Designing a nanobody against a Capnocytophaga immunity protein

The target, an Immunity protein 43 domain-containing protein (possibly one domain of it): MVNMDIYQLTDDFAYKTFTIIGEKVEYITLNGQPLIGSWKEKQGEVYKNYDNKGKRDGFDARICGGLFVMEKEKAILFVQRTNVKAELLPFKIINVKKDFVFINILNIVKSINFEGISPIKLGELTRNNDLYFYEEAGENILFRDALYTNMLYCTKELENIINELDIKGLALKKVGKVAPLPVFPKERNIFNR

The starting binder, a nanobody: EVQLLESGGGEVQPGGSLRLSCAASGFTLSDYFMSWYRQAPGKQREWVSYITLSGSTYYAESVKGRFTISRDNAKNTLYLQMSSLRAEDTAVYYCAKNDIRDFEPFVGRIKLVWGQGTLVTVKP

Backbone model:
């Protein structure tokens, strides 16, 4: 698995997106903690006049700030095909005909290697899409990391499944690889004496 | 008792055709998502095709355009029509029923009920 690329599952920004609607603000967090026991169907709406979003109709799936949703039949196929442990939670987008669910991916892996590096260096690697992962990451087609439980990471194999099931609206962004954490040059001593 | 019985396997020349059948008993086939999988010797079982409750069909890239999944509700039978067969299609073929019916909240992995399989051999 050395040099296997690891991706973040994200939106295809050519497509329109949605928002959650209701009379009071509801914060929905999909982070691998079970929600099914108290879940009530949520409602959403596709934006009609959202200028900084894509304009293509007909998405099947979105991540939308960690709100992983998918058309219901495709969601069932996706969970079957990937063999992930997940919750499928009722969701209705009121201005489209498709039926949707939230997908709460339940597996959390300690997969990002940051041992012995500063928080500043970890932040730099994160911003530059240059994270280093343990081999356990490459053993999972789709997962959450213990450091960033609201993010969805995957291997390239997930893209094949997305294509096989004709799932529109998603993209993969490379964020790192399975590799040993290198020894980074230490910061130069700015007080040369 | 839920049972799935595959048939229709056999030997065929490259470029040939076969139709696999999967007779279902103990449940109504059209109420469930149905799949075909295959397993070549020494390899992992791989997904081949899927049919949804609404009748939508999906195919693995390696078989797209050559294989067709269908069902006959009157006979409670799932089919896989295979054409333009190649040596790499040699495998035991399984039909599978998932445990999800229509729209309902769910937690876990999708559980599959498998048939016993039928062998397809495409001569080199």
């Amino acid at each position: 698995m050395v040099n296997m690329d690891i991706y973040q599952l994200t939106d295809d920004f050519a497509y329109k997106t949605f928002t959650i609607i209701g009379e009071k603000v509801e914060y929905i967090t999909l982070n691998g903690q079970p929600l099914i026991g108290s879940w009530k169907e949520k409602q959403g709406e596709v934006y009609k006049n959202y200028d900084n979003k894509g304009k293509r109709d007909g998405f099947d799936a979105r991540i939308c700030g960690g709100l992983f949703v998918m058309e219901k039949e495709k969601a069932i196929l996706f969970v079957q095909r990937t063999n992930v442990k997940a919750e499928l939670l009722p969701f209705k987008i009121i201005n489209v005909k498709k039926d949707f669910v939230f997908i709460n991916i339940l597996n959390i892996v300690k997969s990002i290697n940051f041992e012995g590096i500063s928080p500043i260096k970890l932040g730099e690697l994160t911003r530059n899409n240059d994270l280093y992962f343990y081999e356990e990451a490459g053993e999972n087609i789709l997962f959450r990391d213990a450091l960033y439980t609201n993010m969805l990471y995957c291997t390239k194999e997930l893209e094949n499944i997305i294509n096989e099931l004709d799932i529109k609206g998603l993209a993969l962004k490379k964020v790192g690889k399975v590799a040993p954490l290198p020894v980074f040059p230490k910061e130069r001593n700015i007080f040369n004496r | 008792e839920v049972q799935l019985l595959e048939s229709g396997g056999g030997e065929v020349q490259p470029g040939g055709s076969l139709r696999l059948s999967c007779a279902a008993s103990g449940f109504t086939l059209s109420d469930y998502f149905m799949s075909w999988y295959r397993q070549a010797p020494g390899k992992q079982r791989e997904w081949v095709s899927y049919i949804t409750l609404s009748g939508s069909t999906y195919y693995a890239e390696s078989v797209k355009g050559r294989f067709t999944i269908s069902r006959d509700n009157a006979k409670n039978t799932l089919y896989l029509q295979m054409s333009s067969l190649r040596a790499e299609d040699t495998a035991v073929y399984y039909c599978a029923k998932n445990d999800i019916r229509d729209f309902e909240p769910f937690v876990g992995r999708i559980k599959l009920v498998w048939g016993q399989g039928t062998l397809v051999t495409v001569k080199p």

The site combines a helical face of the target, including E73, I76, L77, V79 and Q80, with a strand running from A86 to P90. The nanobody's CDR1 and CDR2 loops and part of its framework meet the helical face, while CDR3 touches that face and also pairs its backbone with the strand. Residues are numbered sequentially along each chain, not by an antibody scheme.

All structures and binding outcomes here come from computation, and none has been measured. Each variant is made from, and compared with, the best design so far, called the reference.

1. R109->P changes a CDR3 arginine that hydrogen-bonds to the backbone of target N83 and rests against target K85. The mutation is expected to enhance affinity, and the variant becomes the reference. Proline lies against N83 without the hydrogen bond. Elsewhere, binder E61 gains a backbone hydrogen bond to target E164, and binder V107 leaves target E87. Proline may help by restricting the loop next to its strand-pairing segment.

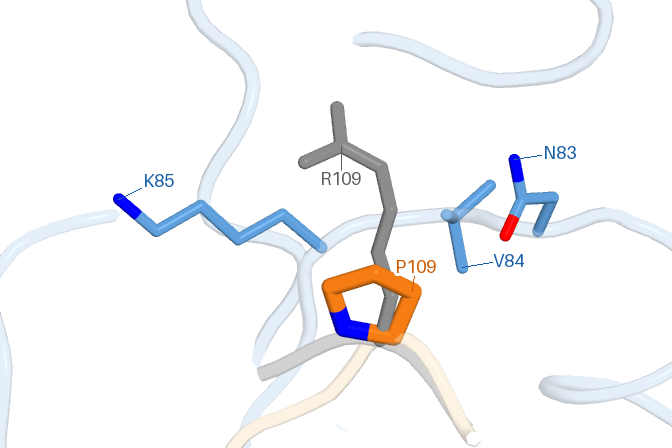
R109->P near target N83, V84 and K85, with the old side chain in gray, the new one in orange and target residues in blue. Only one of the repeated predictions is pictured each time, with dashes for its possible hydrogen bonds; the text goes by what most predictions agree on, which may be fewer bonds.

2. N98->H replaces a CDR3 asparagine that hydrogen-bonds to target Q80. Affinity is expected to fall sharply, so N98 stays. The variant cannot be placed reliably on the target. A plausible reason is that a ring does not fit where the small amide meets Q80.

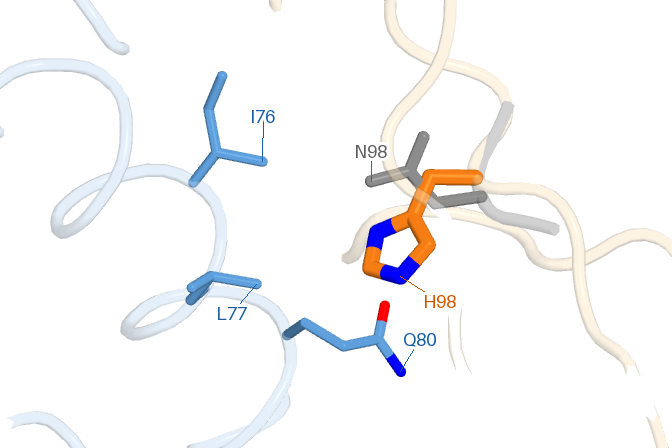
N98->H beside target I76, L77 and Q80.

3. L53->G removes a CDR2 side chain that only grazes target E73. This is expected to reduce affinity and is not kept. Glycine grazes E73 too, so the contacts do not explain the loss. Its flexibility might loosen binder T52 and S54, which hydrogen-bond to E73.

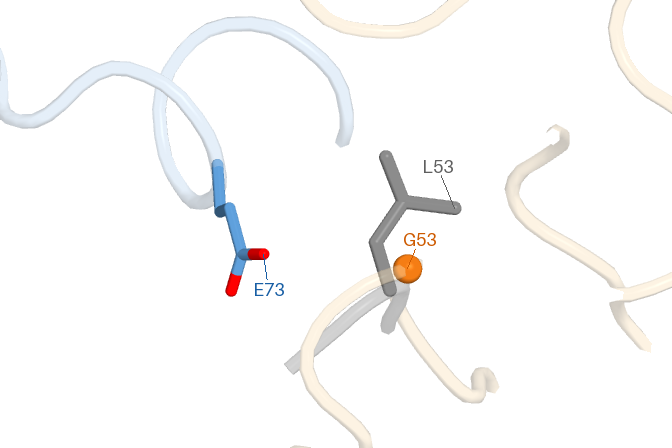
L53->G beside target E73.

4. Y58->I alters a CDR2 tyrosine lying across target K74, L77 and L165. Reduced affinity is expected, and the reference stands. Isoleucine reaches L77 and L165 but not K74, and the hydrogen bonds from binder S35 to target Q80 and binder E61 to target E164 disappear. The broad ring probably covers this patch better than a short, branched side chain.

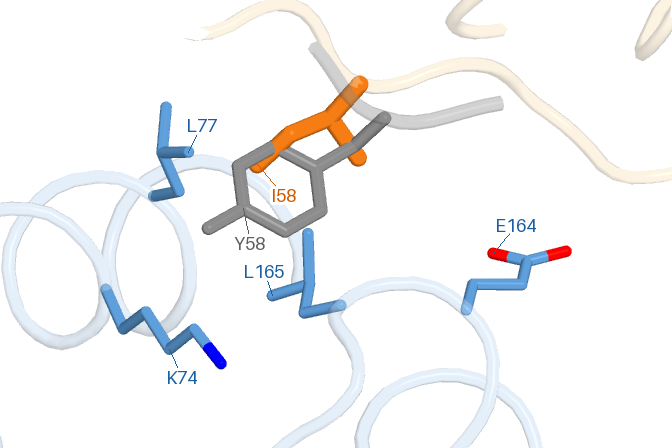
Y58->I among target K74, L77, E164 and L165.

5. F106->P changes a CDR3 residue whose backbone hydrogen-bonds to the backbone of target L88. It is expected to reduce affinity greatly and is discarded. No dependable bound arrangement emerges. Proline lacks an amide hydrogen and bends the chain, so it likely disrupts strand pairing.

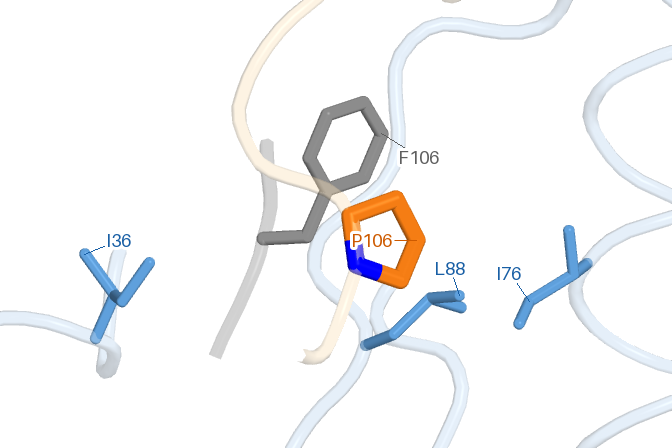
F106->P, laid onto the reference's pose, near target I36, I76 and L88.

6. F106->H replaces the same phenylalanine, paired with target L88, with a polar ring. A large reduction in affinity is expected, and F106 remains. Histidine preserves the backbone bond, although binder S35 loses its hydrogen bond to target Q80. Pairing alone therefore seems insufficient, and the surroundings of target I36 and L88 may call for a hydrophobic side chain.

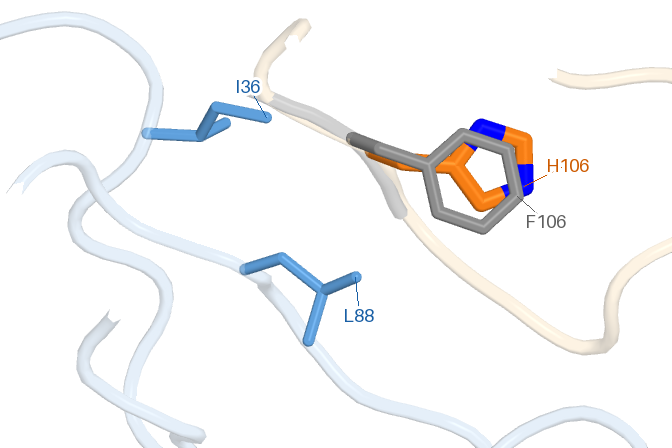
F106->H near target I36 and L88.

7. F33->Y adds a hydroxyl to a CDR1 ring that contacts target E73, I76 and L77. The variant is expected to enhance affinity and takes over as the reference. Tyrosine's packing narrows to I76. Binder W47 now meets target L77, and binder Y50 trades packing against target Q80 for a hydrogen bond to the E73 backbone. The gain may come from this resettling of neighbors.

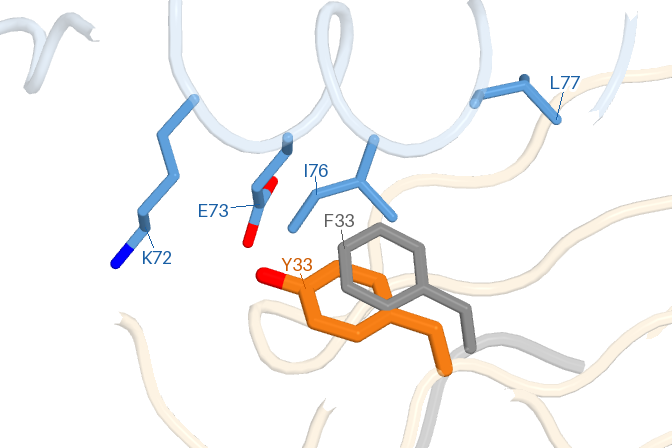
F33->Y beside target K72, E73, I76 and L77.

8. F103->L, I110->L and L112->Y come together in CDR3. F103 touches target K72, L88, P90 and V101, I110 touches target I76, V79 and Q80, and L112 also touches Q80. The combination is expected to reduce affinity severely, and none of it is kept. The binder's position becomes uncertain. Reshaping so much hydrophobic surface probably spoils the fit, but no single mutation can be blamed.

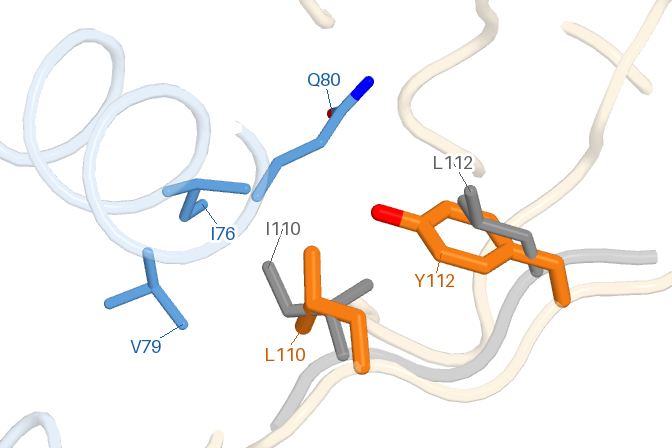
I110->L and L112->Y near target I76, V79 and Q80.

9. L53->K, P105->Y and P109->K span CDR2 and CDR3. L53 skims target E73, P105 sits against target I36 and P90, and P109 against target N83 and K85. Enhanced affinity is expected, and all three mutations carry forward. Y105 retains proline's contacts and reaches target W39, packing against it and hydrogen-bonding to its backbone. K53 still only skims E73, and K109 keeps K85. Binder F103 gains a backbone hydrogen bond to target K72 and takes over contact with target I76 from binder I110, while the new W47 and Y50 contacts of variant 7 vanish. The wider reach of Y105 is a possible explanation, though its contribution is not isolated.

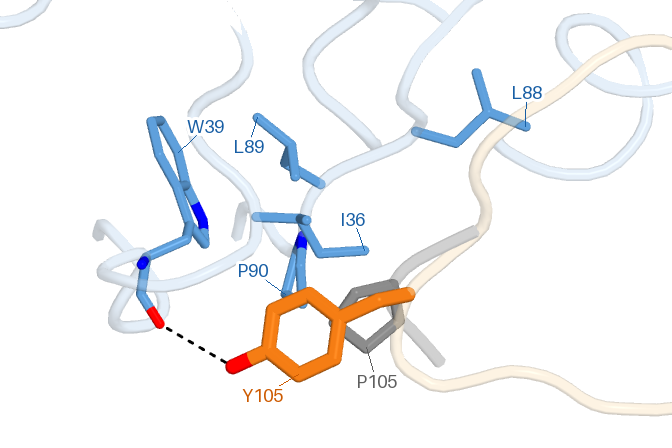
P105->Y among target I36, W39, L88, L89 and P90.

10. N98->Y, F103->V and G108->M all lie in CDR3. N98 hydrogen-bonds to target Q80, F103 contacts target K72, I76, L88 and V101, and G108 pairs with the backbone of target A86. Expected affinity drops steeply, so the reference is unchanged. Y98 lies against I76 and Q80 without the hydrogen bond, V103 makes no lasting contact, and M108 loses the pairing. Any of these losses could contribute.

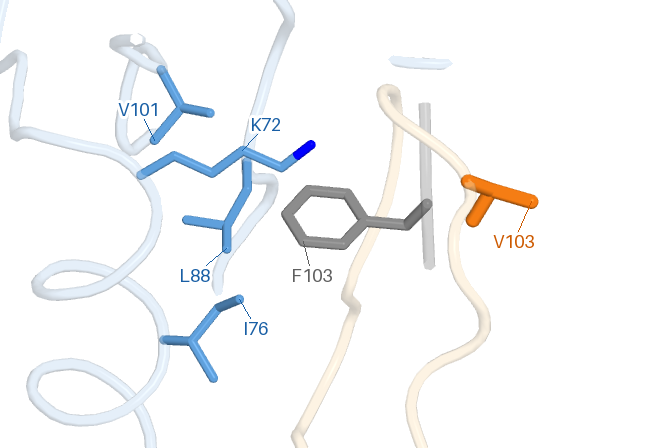
F103->V near target K72, I76, L88 and V101.

11. F106->W enlarges a CDR3 residue that both packs against target L88 and pairs with its backbone. Affinity is expected to stay about the same, and the reference keeps phenylalanine. Tryptophan holds these contacts and also reaches target V79. There seems to be room for a larger hydrophobic ring, though the added contact brings no clear benefit.

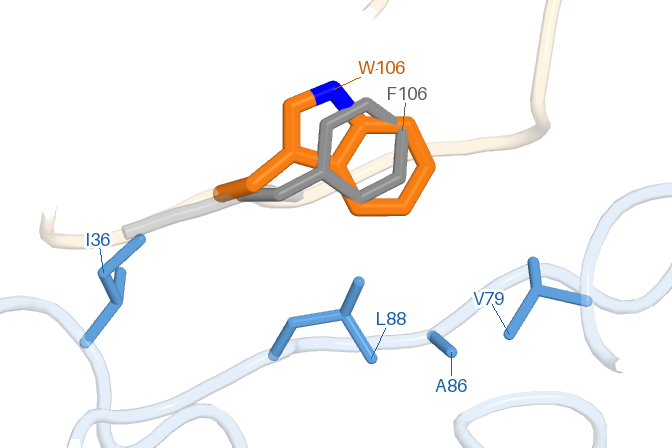
F106->W among target I36, V79, A86 and L88.

12. E104->D, F106->V and K109->Q are combined in CDR3. E104 brushes target L88 and P90, F106 packs and pairs with L88, and K109 rests on target K85. Together they are expected to reduce affinity, and they are dropped. D104 has no stable contact, V106 maintains the L88 interactions, and Q109 shifts to target N83, hydrogen-bonding to its backbone. Binder F103 loses its hydrogen bond to target K72 and its packing against target I76. Shorter side chains at 104 and 106 may support F103 less well, but the effects cannot be separated.

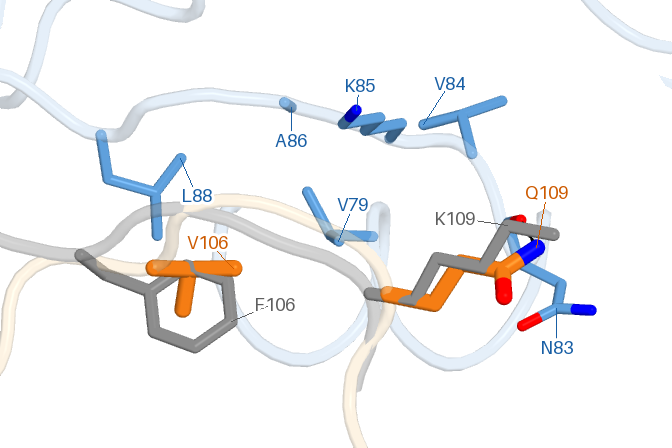
F106->V and K109->Q near target V79, N83, V84, K85, A86 and L88.

13. S35->R replaces a CDR1 serine that, in this reference, only just reaches target Q80. The mutation is expected to reduce affinity strongly, and serine stays. Arginine packs against Q80 and hydrogen-bonds to it, but binder N98 loses its own bond to Q80. Binder W47 and E61 also lose their interactions with target L165 and E164, respectively. The long side chain probably crowds an already occupied polar site.

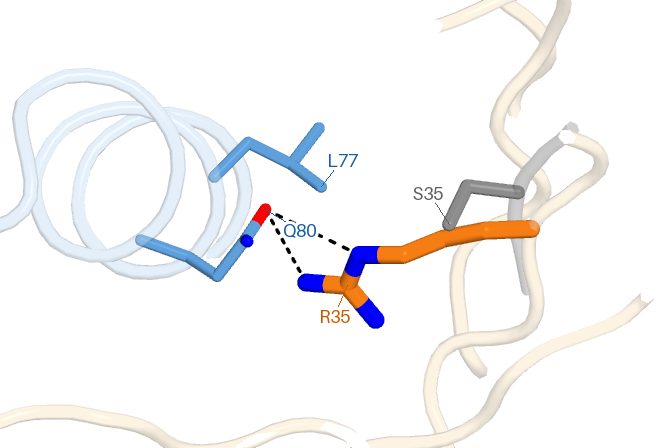
S35->R beside target L77 and Q80.

14. Y33->F, Y50->N and F106->W change one residue in each CDR. Y33 contacts target E73 and I76, Y50 lies against target L77 and Q80 and hydrogen-bonds to Q80, and F106 packs and pairs with target L88. This set is expected to enhance affinity and becomes the reference. F33 regains L77, N50 touches only L77, and W106 adds target V79, while binder W47 leaves target L165. Since F106->W alone is neutral and Y33->F reverses an earlier gain, relief of crowding near Q80 by Y50->N is a tempting inference. It is not tested alone, however, and the mutations may depend on one another.

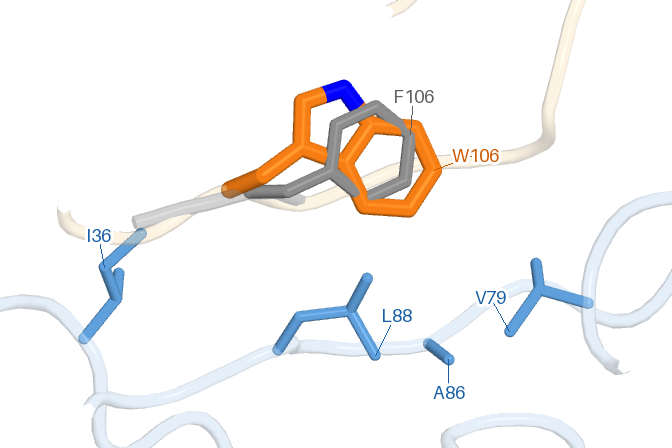
F106->W with target I36, V79, A86 and L88.

15. S54->Y, W106->V and G108->W alter CDR2 and CDR3. S54 hydrogen-bonds to target E73 through both backbone and side chain, W106 contacts target V79 and pairs with target L88, and G108 pairs with target A86. Much lower affinity is expected, and the variant is set aside. Y54 touches E73 without hydrogen bonds, V106 moves to target I36, and W108 pairs with target K85 and A86 while reaching target L106. Binder Y105 and V107 now pair with L88 and A86, and binder F103 leaves target K72 and I76. The loop appears to slip along the strand, and this or the lost E73 bonds may account for the result.

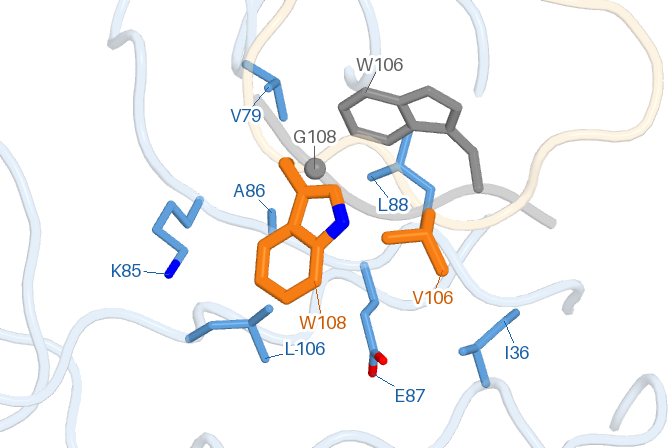
G108->W and W106->V near target I36, V79, K85, A86, E87, L88 and L106.

16. Y105->M changes a CDR3 tyrosine that, in this reference, sits against target I36 and P90. Little change in affinity is expected, so tyrosine is retained. Methionine keeps these contacts and adds target W39 and L89. The position apparently needs neither a ring nor a hydroxyl.

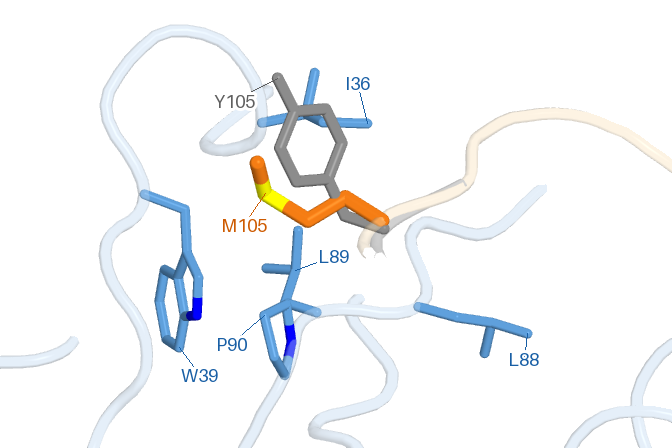
Y105->M among target I36, W39, L88, L89 and P90.

17. I110->V shortens a CDR3 side chain that contacts target V79 and Q80. Expected affinity is essentially unchanged, and isoleucine stays. Valine touches the same residues, suggesting that the extra carbon contributes little.

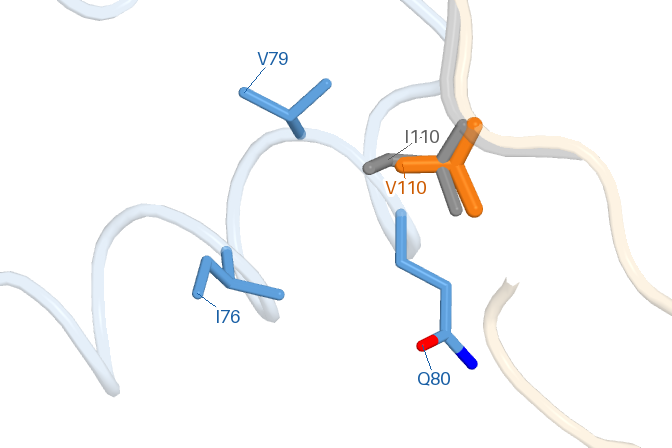
I110->V near target I76, V79 and Q80.

The best design overall is variant 14: EVQLLESGGGEVQPGGSLRLSCAASGFTLSDYFMSWYRQAPGKQREWVSNITKSGSTYYAESVKGRFTISRDNAKNTLYLQMSSLRAEDTAVYYCAKNDIRDFEYWVGKIKLVWGQGTLVTVKP

It differs from the start by Y50->N, L53->K, P105->Y, F106->W and R109->K, which together are expected to enhance affinity greatly. Its interface is predicted with confidence.

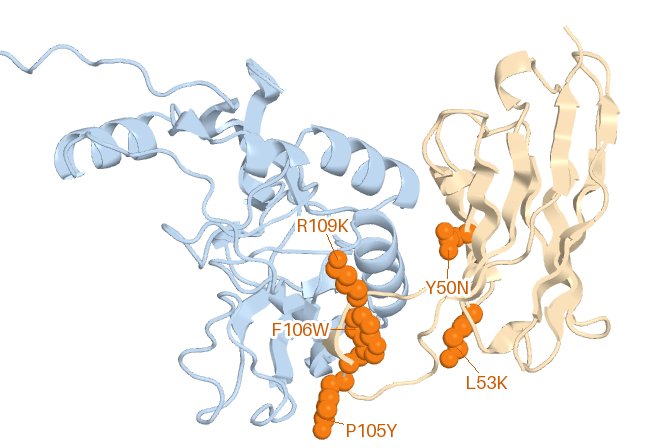
The final complex, with the target in pale blue, the binder in pale orange and side chains that differ from the start as orange spheres.

On the target's helical face, the predictions favor compact polar groups surrounded by hydrophobic packing. Binder T52 and S54 hydrogen-bond to target E73, and binder S35 and N98 join framework Y37 around target Q80. Aromatic residues at binder positions 33, 58 and 103 cover the surface around target I76 and L77, while isoleucine or valine at 110, with L112, lies against Q80.

Along the target's strand, the predictions favor backbone pairing from binder positions 106 and 108 to target L88 and A86, with phenylalanine or tryptophan at 106 and glycine at 108. Tyrosine or methionine at binder 105 suits the patch at target I36 and P90.

In the binder, the predictions argue against bulky replacements at 35 and 98, glycine at 53, isoleucine at 58, and proline or histidine at 106. Shrinking 103 or 106 and enlarging 54 or 108 also look unfavorable, although that evidence comes only from combined mutations.